Scientist: The target is a DUF5615 domain-containing protein from Runella, possibly just one domain of it: MKFLIDAQLPPALKFVFSSRGYEACHTLDLPFKNDTPDQEIVALAEREGYIVITKDKDFYNSFVLKHQPEKLILVRVGNIRIKDLKAIFENNFDKLLHLLNHKDLVIVGIDKIEIHI

The starting nanobody is: QVQLVEYGGGSVQAGGYLRLSCVASGSDFSDYMMGWYRQAPGKERELVASIYGDYPPDYADSVKGRFTISRDNAKNTVYLQMNSLKPEDTAVYYCAAIGDDGDYKYYWGQGTQVTVSS

Predicted starting complex, target first:
């Protein structure tokens, strides 16, 4: 599994995944930077096999309409501290990976992780 | 607010070494993700290395095994040790800090020139 974190989420989130041996990057780390159009992010994810992690409903709409990107993590928390966001992913990491093995969409909220499709 | 100042840039021959430092002003340095990015003439800015908390650092493939990022929270300083320098490493090197305040604001230094001649 490889992970691509969208510009609206903090780059530090990549370390939760990389510390567990998963490849992870953020759009800041890419040549296109944080102004990368959503369709270029989707194209990169499809080409390289990234699971996209985003707050952006436009990615959710693209997933529902076109199943692109192939796998999506939709984060439904407000603008919270990086340490609190990190804690949500750390505390639920094994559940998240288990769901991603069986589902193409996972929704991450403040109190729980849900399957949507 | 964070202000960042880079030091240690310069000119060296290929195979040489440099050590960059970036001094941060402001509070809560230990809570920030710190990184080094570089931009060569006519190229896009790229990640070189980044460090956050106690996690292992992240490196671009082009610098793995040659460059080492480290931080000293007591001195509010992040370092980049650059060994076995190549002409392809010639760029302006920027220090970056990403705050932990919910809007994830990026702070950038003015950059320091590194030139590697053959």

Colleague: All structures and binding effects here are computed, and none has been checked by experiment.

Scientist: Numbering each chain sequentially, what is the expected binding outcome of the nanobody mutation Y104W?

Colleague: Probably diminished binding. In CDR3, Y104 rests against target L9, P10 and I82 and hydrogen-bonds to the backbone of I80. Tryptophan adds contact with Q8 but loses that bond, which may outweigh its larger surface.

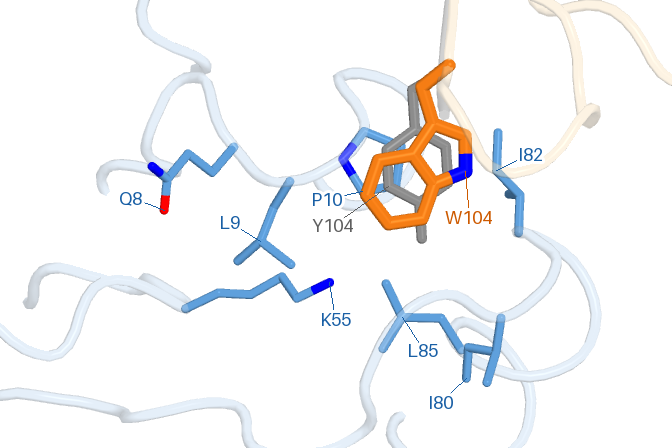
Y104W near target Q8, L9, P10, I80 and I82, with the old side chain gray, the new one orange and target residues blue. These views use one predicted model apiece and draw its polar contacts as dashes; the text goes by what most predictions agree on, which may be fewer bonds.

Scientist: If S50N were the only difference from the running best, would binding remain the same?

Colleague: No, it is predicted to fall sharply. S50 in CDR2 hydrogen-bonds to target K14, whereas asparagine only grazes K14 and F15. Although also polar, it may be too large to adopt serine's bonding geometry.

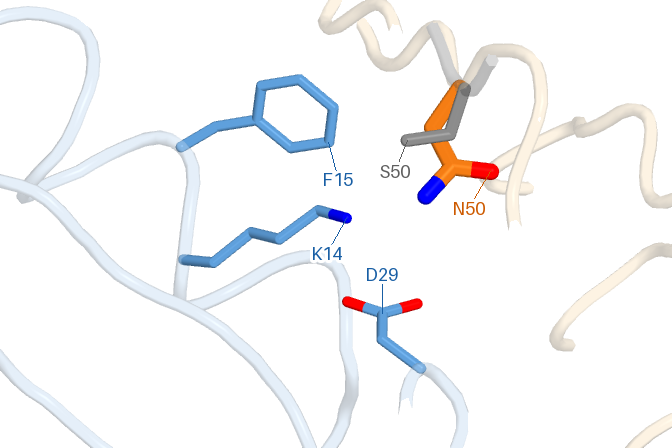
S50N with target K14, F15 and D29.

Scientist: Would you classify G99P as affinity-enhancing, affinity-reducing or neutral?

Colleague: Affinity-enhancing in the prediction, so it becomes the running best. Both residues merely brush target I82, while the neighboring binder D100 shifts its packing from I82 to K83. Those contacts hardly explain the gain; proline may help by stiffening CDR3.

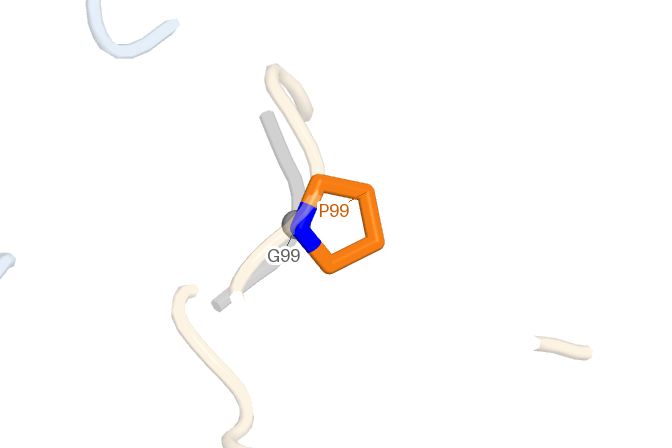
G99P, with no target residue near enough to draw.

Scientist: In which direction does I98Q push binding?

Colleague: Upward, by prediction, and it is carried forward with G99P. In CDR3, isoleucine lies against target P11. Glutamine instead reaches P10 and I82, while binder Y104 lets go of target L9. No new hydrogen bond appears, so the benefit may come from reach and shape.

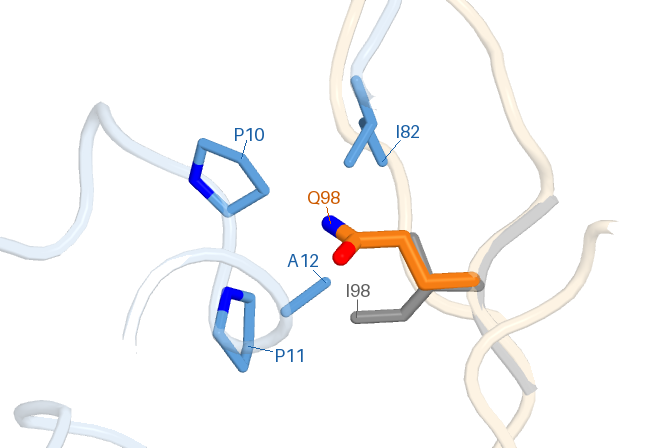
I98Q with target P10, P11, A12 and I82.

Scientist: I'm curious whether Y52L leaves the target bound more firmly than the running best does.

Colleague: No, much less firmly, as modeled. Y52 in CDR2 covers target A12 and F15, and a broad ring plausibly suits that nonpolar helix surface. The leucine variant cannot be placed reliably on the target, so its contacts are unknown.

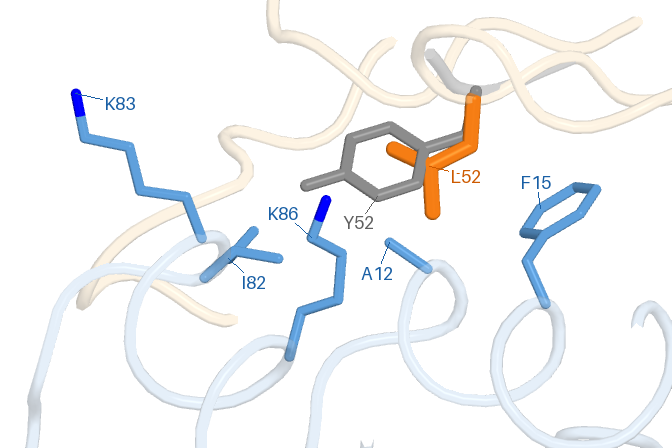
Y52L laid onto the earlier design's pose, with target A12, F15, I82, K83 and K86.

Scientist: Were the binder to carry M33Y, how would it fare against the running best?

Colleague: Likely better, and it joins the running best. Both side chains at this CDR1 position touch target P11, A12 and F15, but a flat, rigid ring may cover them better than flexible methionine. Binder D100 also moves its packing from target K83 back to I82, and binder Y104 picks up target N79.

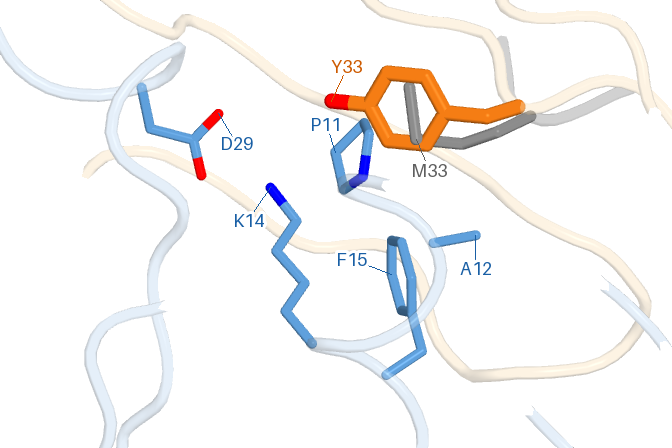
M33Y with target P11, A12, K14, F15 and D29.

Scientist: What should we expect from G102L?

Colleague: Probably unchanged binding, so glycine stays. G102 in CDR3 skims target N79, while leucine leans on I80 and R81. Binder Y52 and D100 gain contact with target K86 and K83, respectively, but binder Y104 loses N79. The extra packing seems to bring no net benefit.

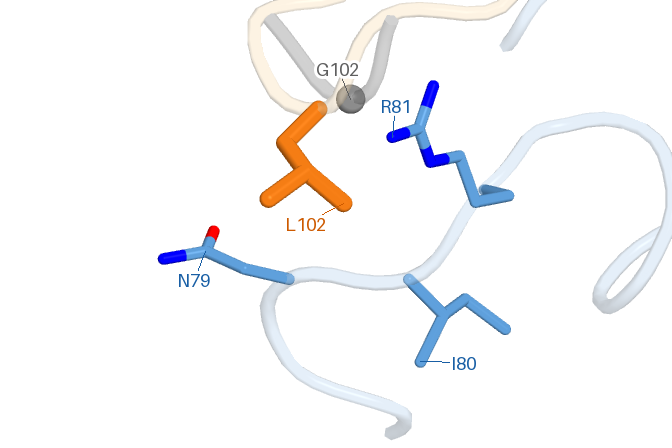
G102L with target N79, I80 and R81.

Scientist: With Y33F as the only change, would binding remain the same?

Colleague: Yes, it is predicted to stay about the same, and tyrosine is retained. Phenylalanine meets the same target residues, P11, A12 and F15. That suggests the ring does the work and the hydroxyl is dispensable.

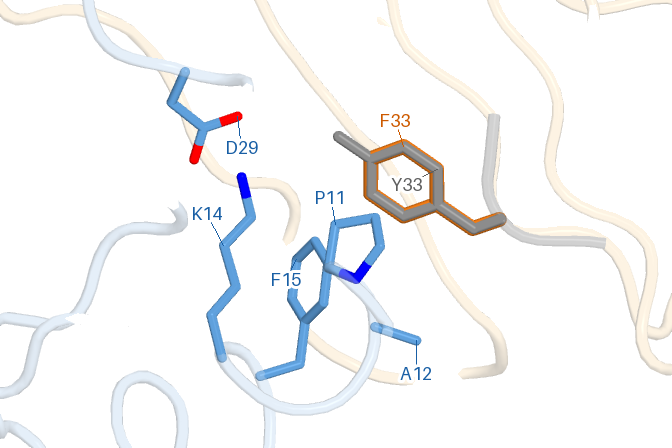
Y33F with target P11, A12, K14, F15 and D29.

Scientist: On the present running best, is Y104W affinity-enhancing, affinity-reducing or neutral?

Colleague: Neutral, by prediction, so it is not adopted. This time tryptophan preserves the hydrogen bond to the target's I80 backbone. It keeps tyrosine's contacts with P10, N79 and I82 and adds L9, K55, I80 and L85. Retaining the bond may explain why it is tolerated now but was not in the starting design. A mutation's effect can depend on the rest of the binder.

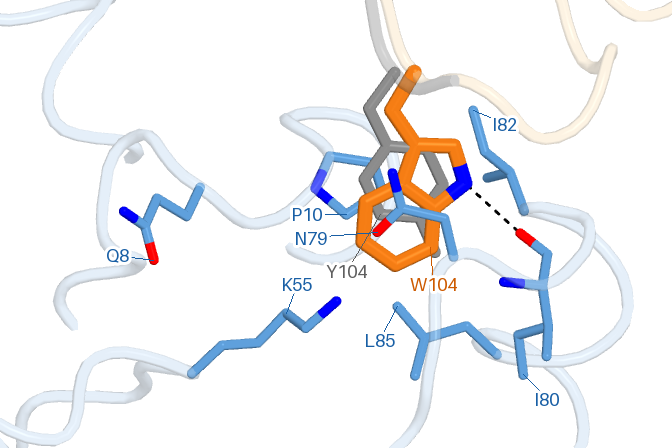
Y104W with target Q8, P10, K55, N79, I80, I82 and L85.

Scientist: Which way does Y33L move binding?

Colleague: Steeply downward, in the model. Leucine still touches target P11, A12 and F15, but binder S50 loses its hydrogen bond to K14, binder L47 its backbone bond to D29, and binder E44 its contact with K33. New salt bridges from binder D31 and D100 to target K83 do not compensate. The ring may help seat the whole nanobody.

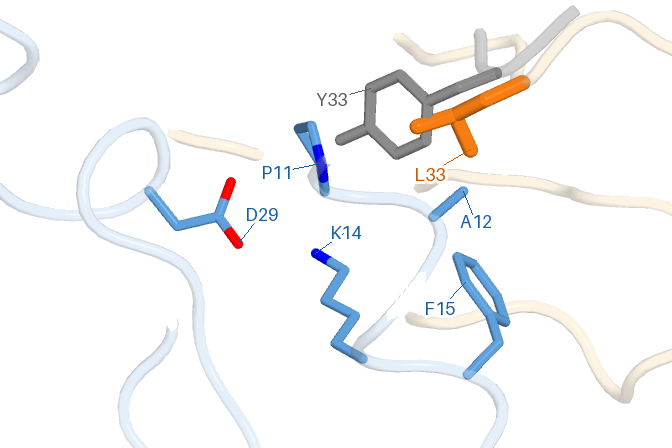
Y33L with target P11, A12, K14, F15 and D29.

Scientist: I'd like to know whether P57I holds the target more firmly.

Colleague: No, the predicted hold is far weaker. P57 in CDR2 only brushes target F15, and the isoleucine variant has no dependable modeled placement. Direct contacts don't explain the loss; proline may maintain the backbone shape that positions nearby binder residues.

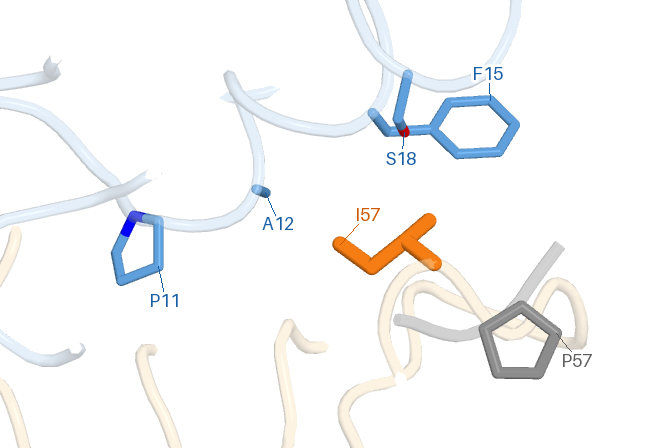
P57I with target P11, A12, F15 and S18.

Scientist: How would a binder carrying P56A fare against the running best?

Colleague: Likely on par, so proline remains. Either residue at this CDR2 position makes only glancing contact with target F15. The loop apparently depends less on this proline than on its neighbor.

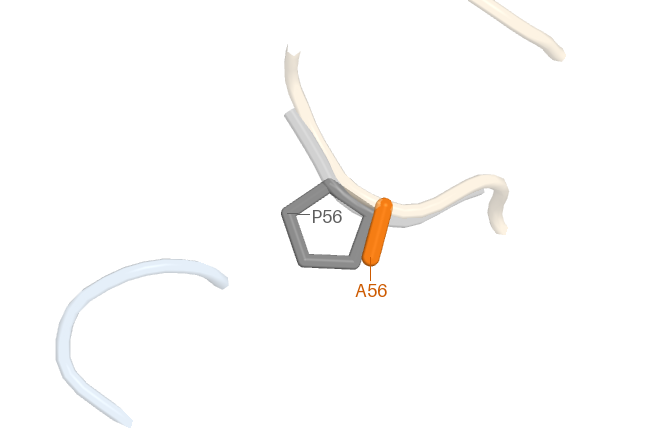
P56A, with no target residue near enough to draw.

Scientist: What binding outcome is expected for Q98S?

Colleague: Probably greatly diminished binding. Glutamine spans target P10 and I82, while serine makes no lasting contact, presumably because it is too short. Binder Y52 gains contact with I82, but the framework loses binder E44's contact with target K33 and binder L47's backbone bond to target D29.

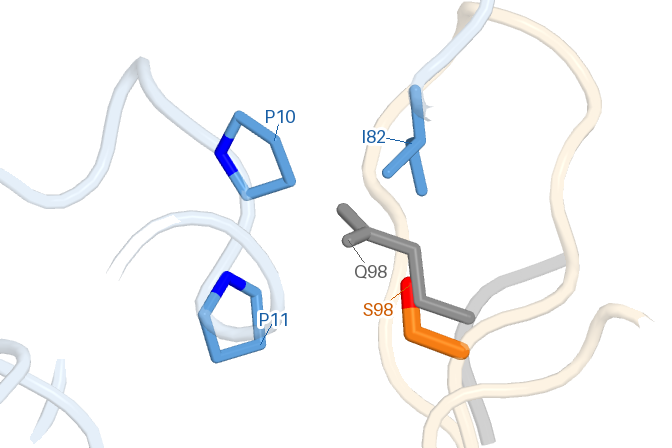
Q98S with target P10, P11 and I82.

Scientist: If D58S were the sole difference, would binding stay the same?

Colleague: Yes, roughly, in the prediction, and aspartate stays. D58 in CDR2 touches target K14 and F15 and forms a salt bridge with K14, but also sits near the negatively charged target D29. Serine keeps only the F15 contact. Losing an attraction and a repulsion together may cancel out.

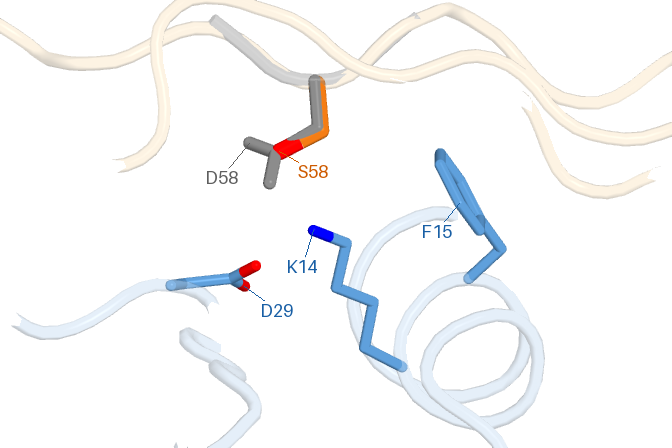
D58S with target K14, F15 and D29.

Scientist: How would you classify the effect of Q98L on affinity?

Colleague: As neutral in the model, so glutamine is kept. Leucine reaches target P10 and I82 too, and adds P11, while I82 trades binder Y104 for binder Y52 as a partner. Glutamine's polarity therefore seems unnecessary. What it shares with leucine, and what isoleucine and serine lacked, is contact with both P10 and I82.

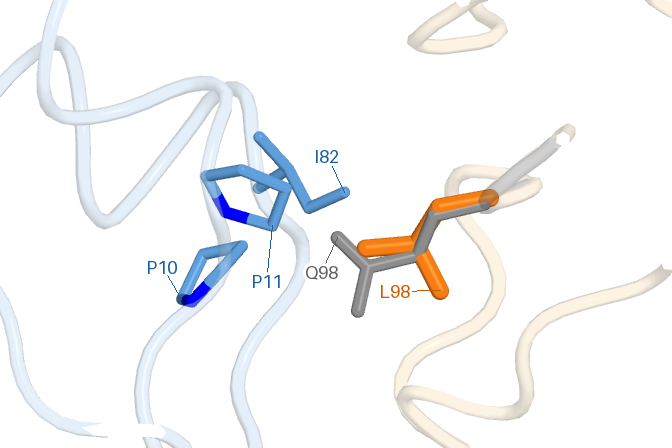
Q98L with target P10, P11 and I82.

Scientist: In which direction does D100G shift binding?

Colleague: Downward, by prediction. D100 in CDR3 lies against target R81 and I82 and hydrogen-bonds to the backbone of I82 and K83. Glycine is left with a backbone-to-backbone bond to I82. The framework shifts too: binder R45 replaces E44 against target K33, and binder L47 loses its bond to target D29. Aspartate probably anchors the loop, since a carboxylate pairs well with backbone NH groups.

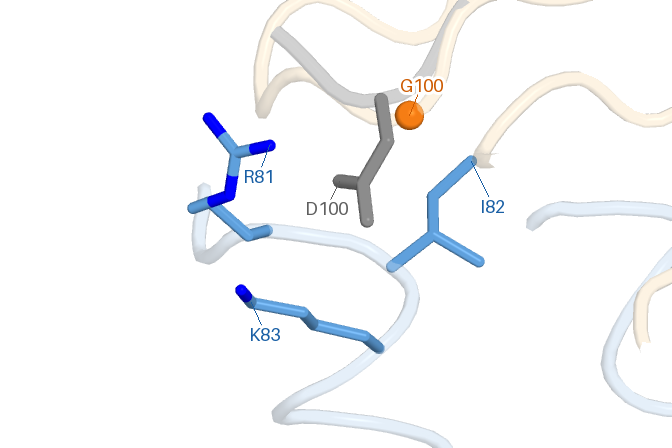
D100G with target R81, I82 and K83.

Scientist: Which design is best overall?

Colleague: The one carrying M33Y+I98Q+G99P. It is predicted to bind far better than the start, with a confidently modeled interface. Its sequence is: QVQLVEYGGGSVQAGGYLRLSCVASGSDFSDYYMGWYRQAPGKERELVASIYGDYPPDYADSVKGRFTISRDNAKNTVYLQMNSLKPEDTAVYYCAAQPDDGDYKYYWGQGTQVTVSS

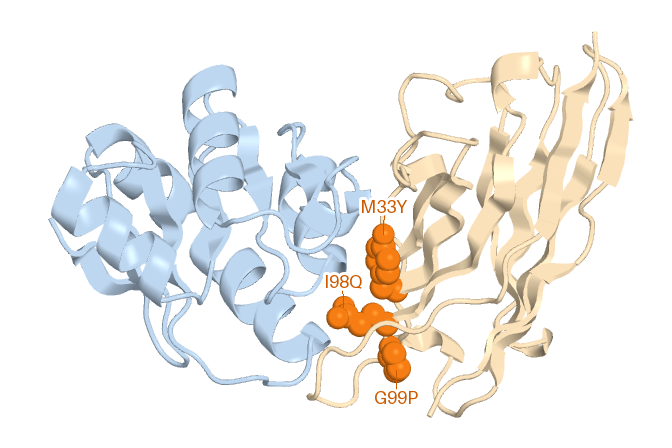
The final complex, with the target pale blue, the binder pale orange and the side chains that differ from the start as orange spheres.

Scientist: What does this target want from a binder?

Colleague: The predictions favor aromatic rings over the target's P11, A12 and F15 patch: tyrosine or phenylalanine at binder position 33, and tyrosine at 52. In CDR3 they favor glutamine or leucine at 98 to reach target P10 and I82, proline at 99, and D100 and Y104 bonding to the target backbone from I80 to K83. In CDR2 they favor a small serine at 50 for target K14, and proline at 57.

Binder Y55 also lies along target F15, V16, S19 and K86 and bonds to E90, while binder Y37, E44, R45, L47, Y106 and W108 meet the target stretch from L28 to K33. No trial varies these, so their preferences are unknown.

The predictions argue against leucine at binder 33 or 52, asparagine at 50, isoleucine at 57, and cutting 98 down to serine or 100 to glycine. Positions 56, 58 and 102 tolerate the substitutions tried, and added bulk at 102 or 104 brings more contact without better predicted binding.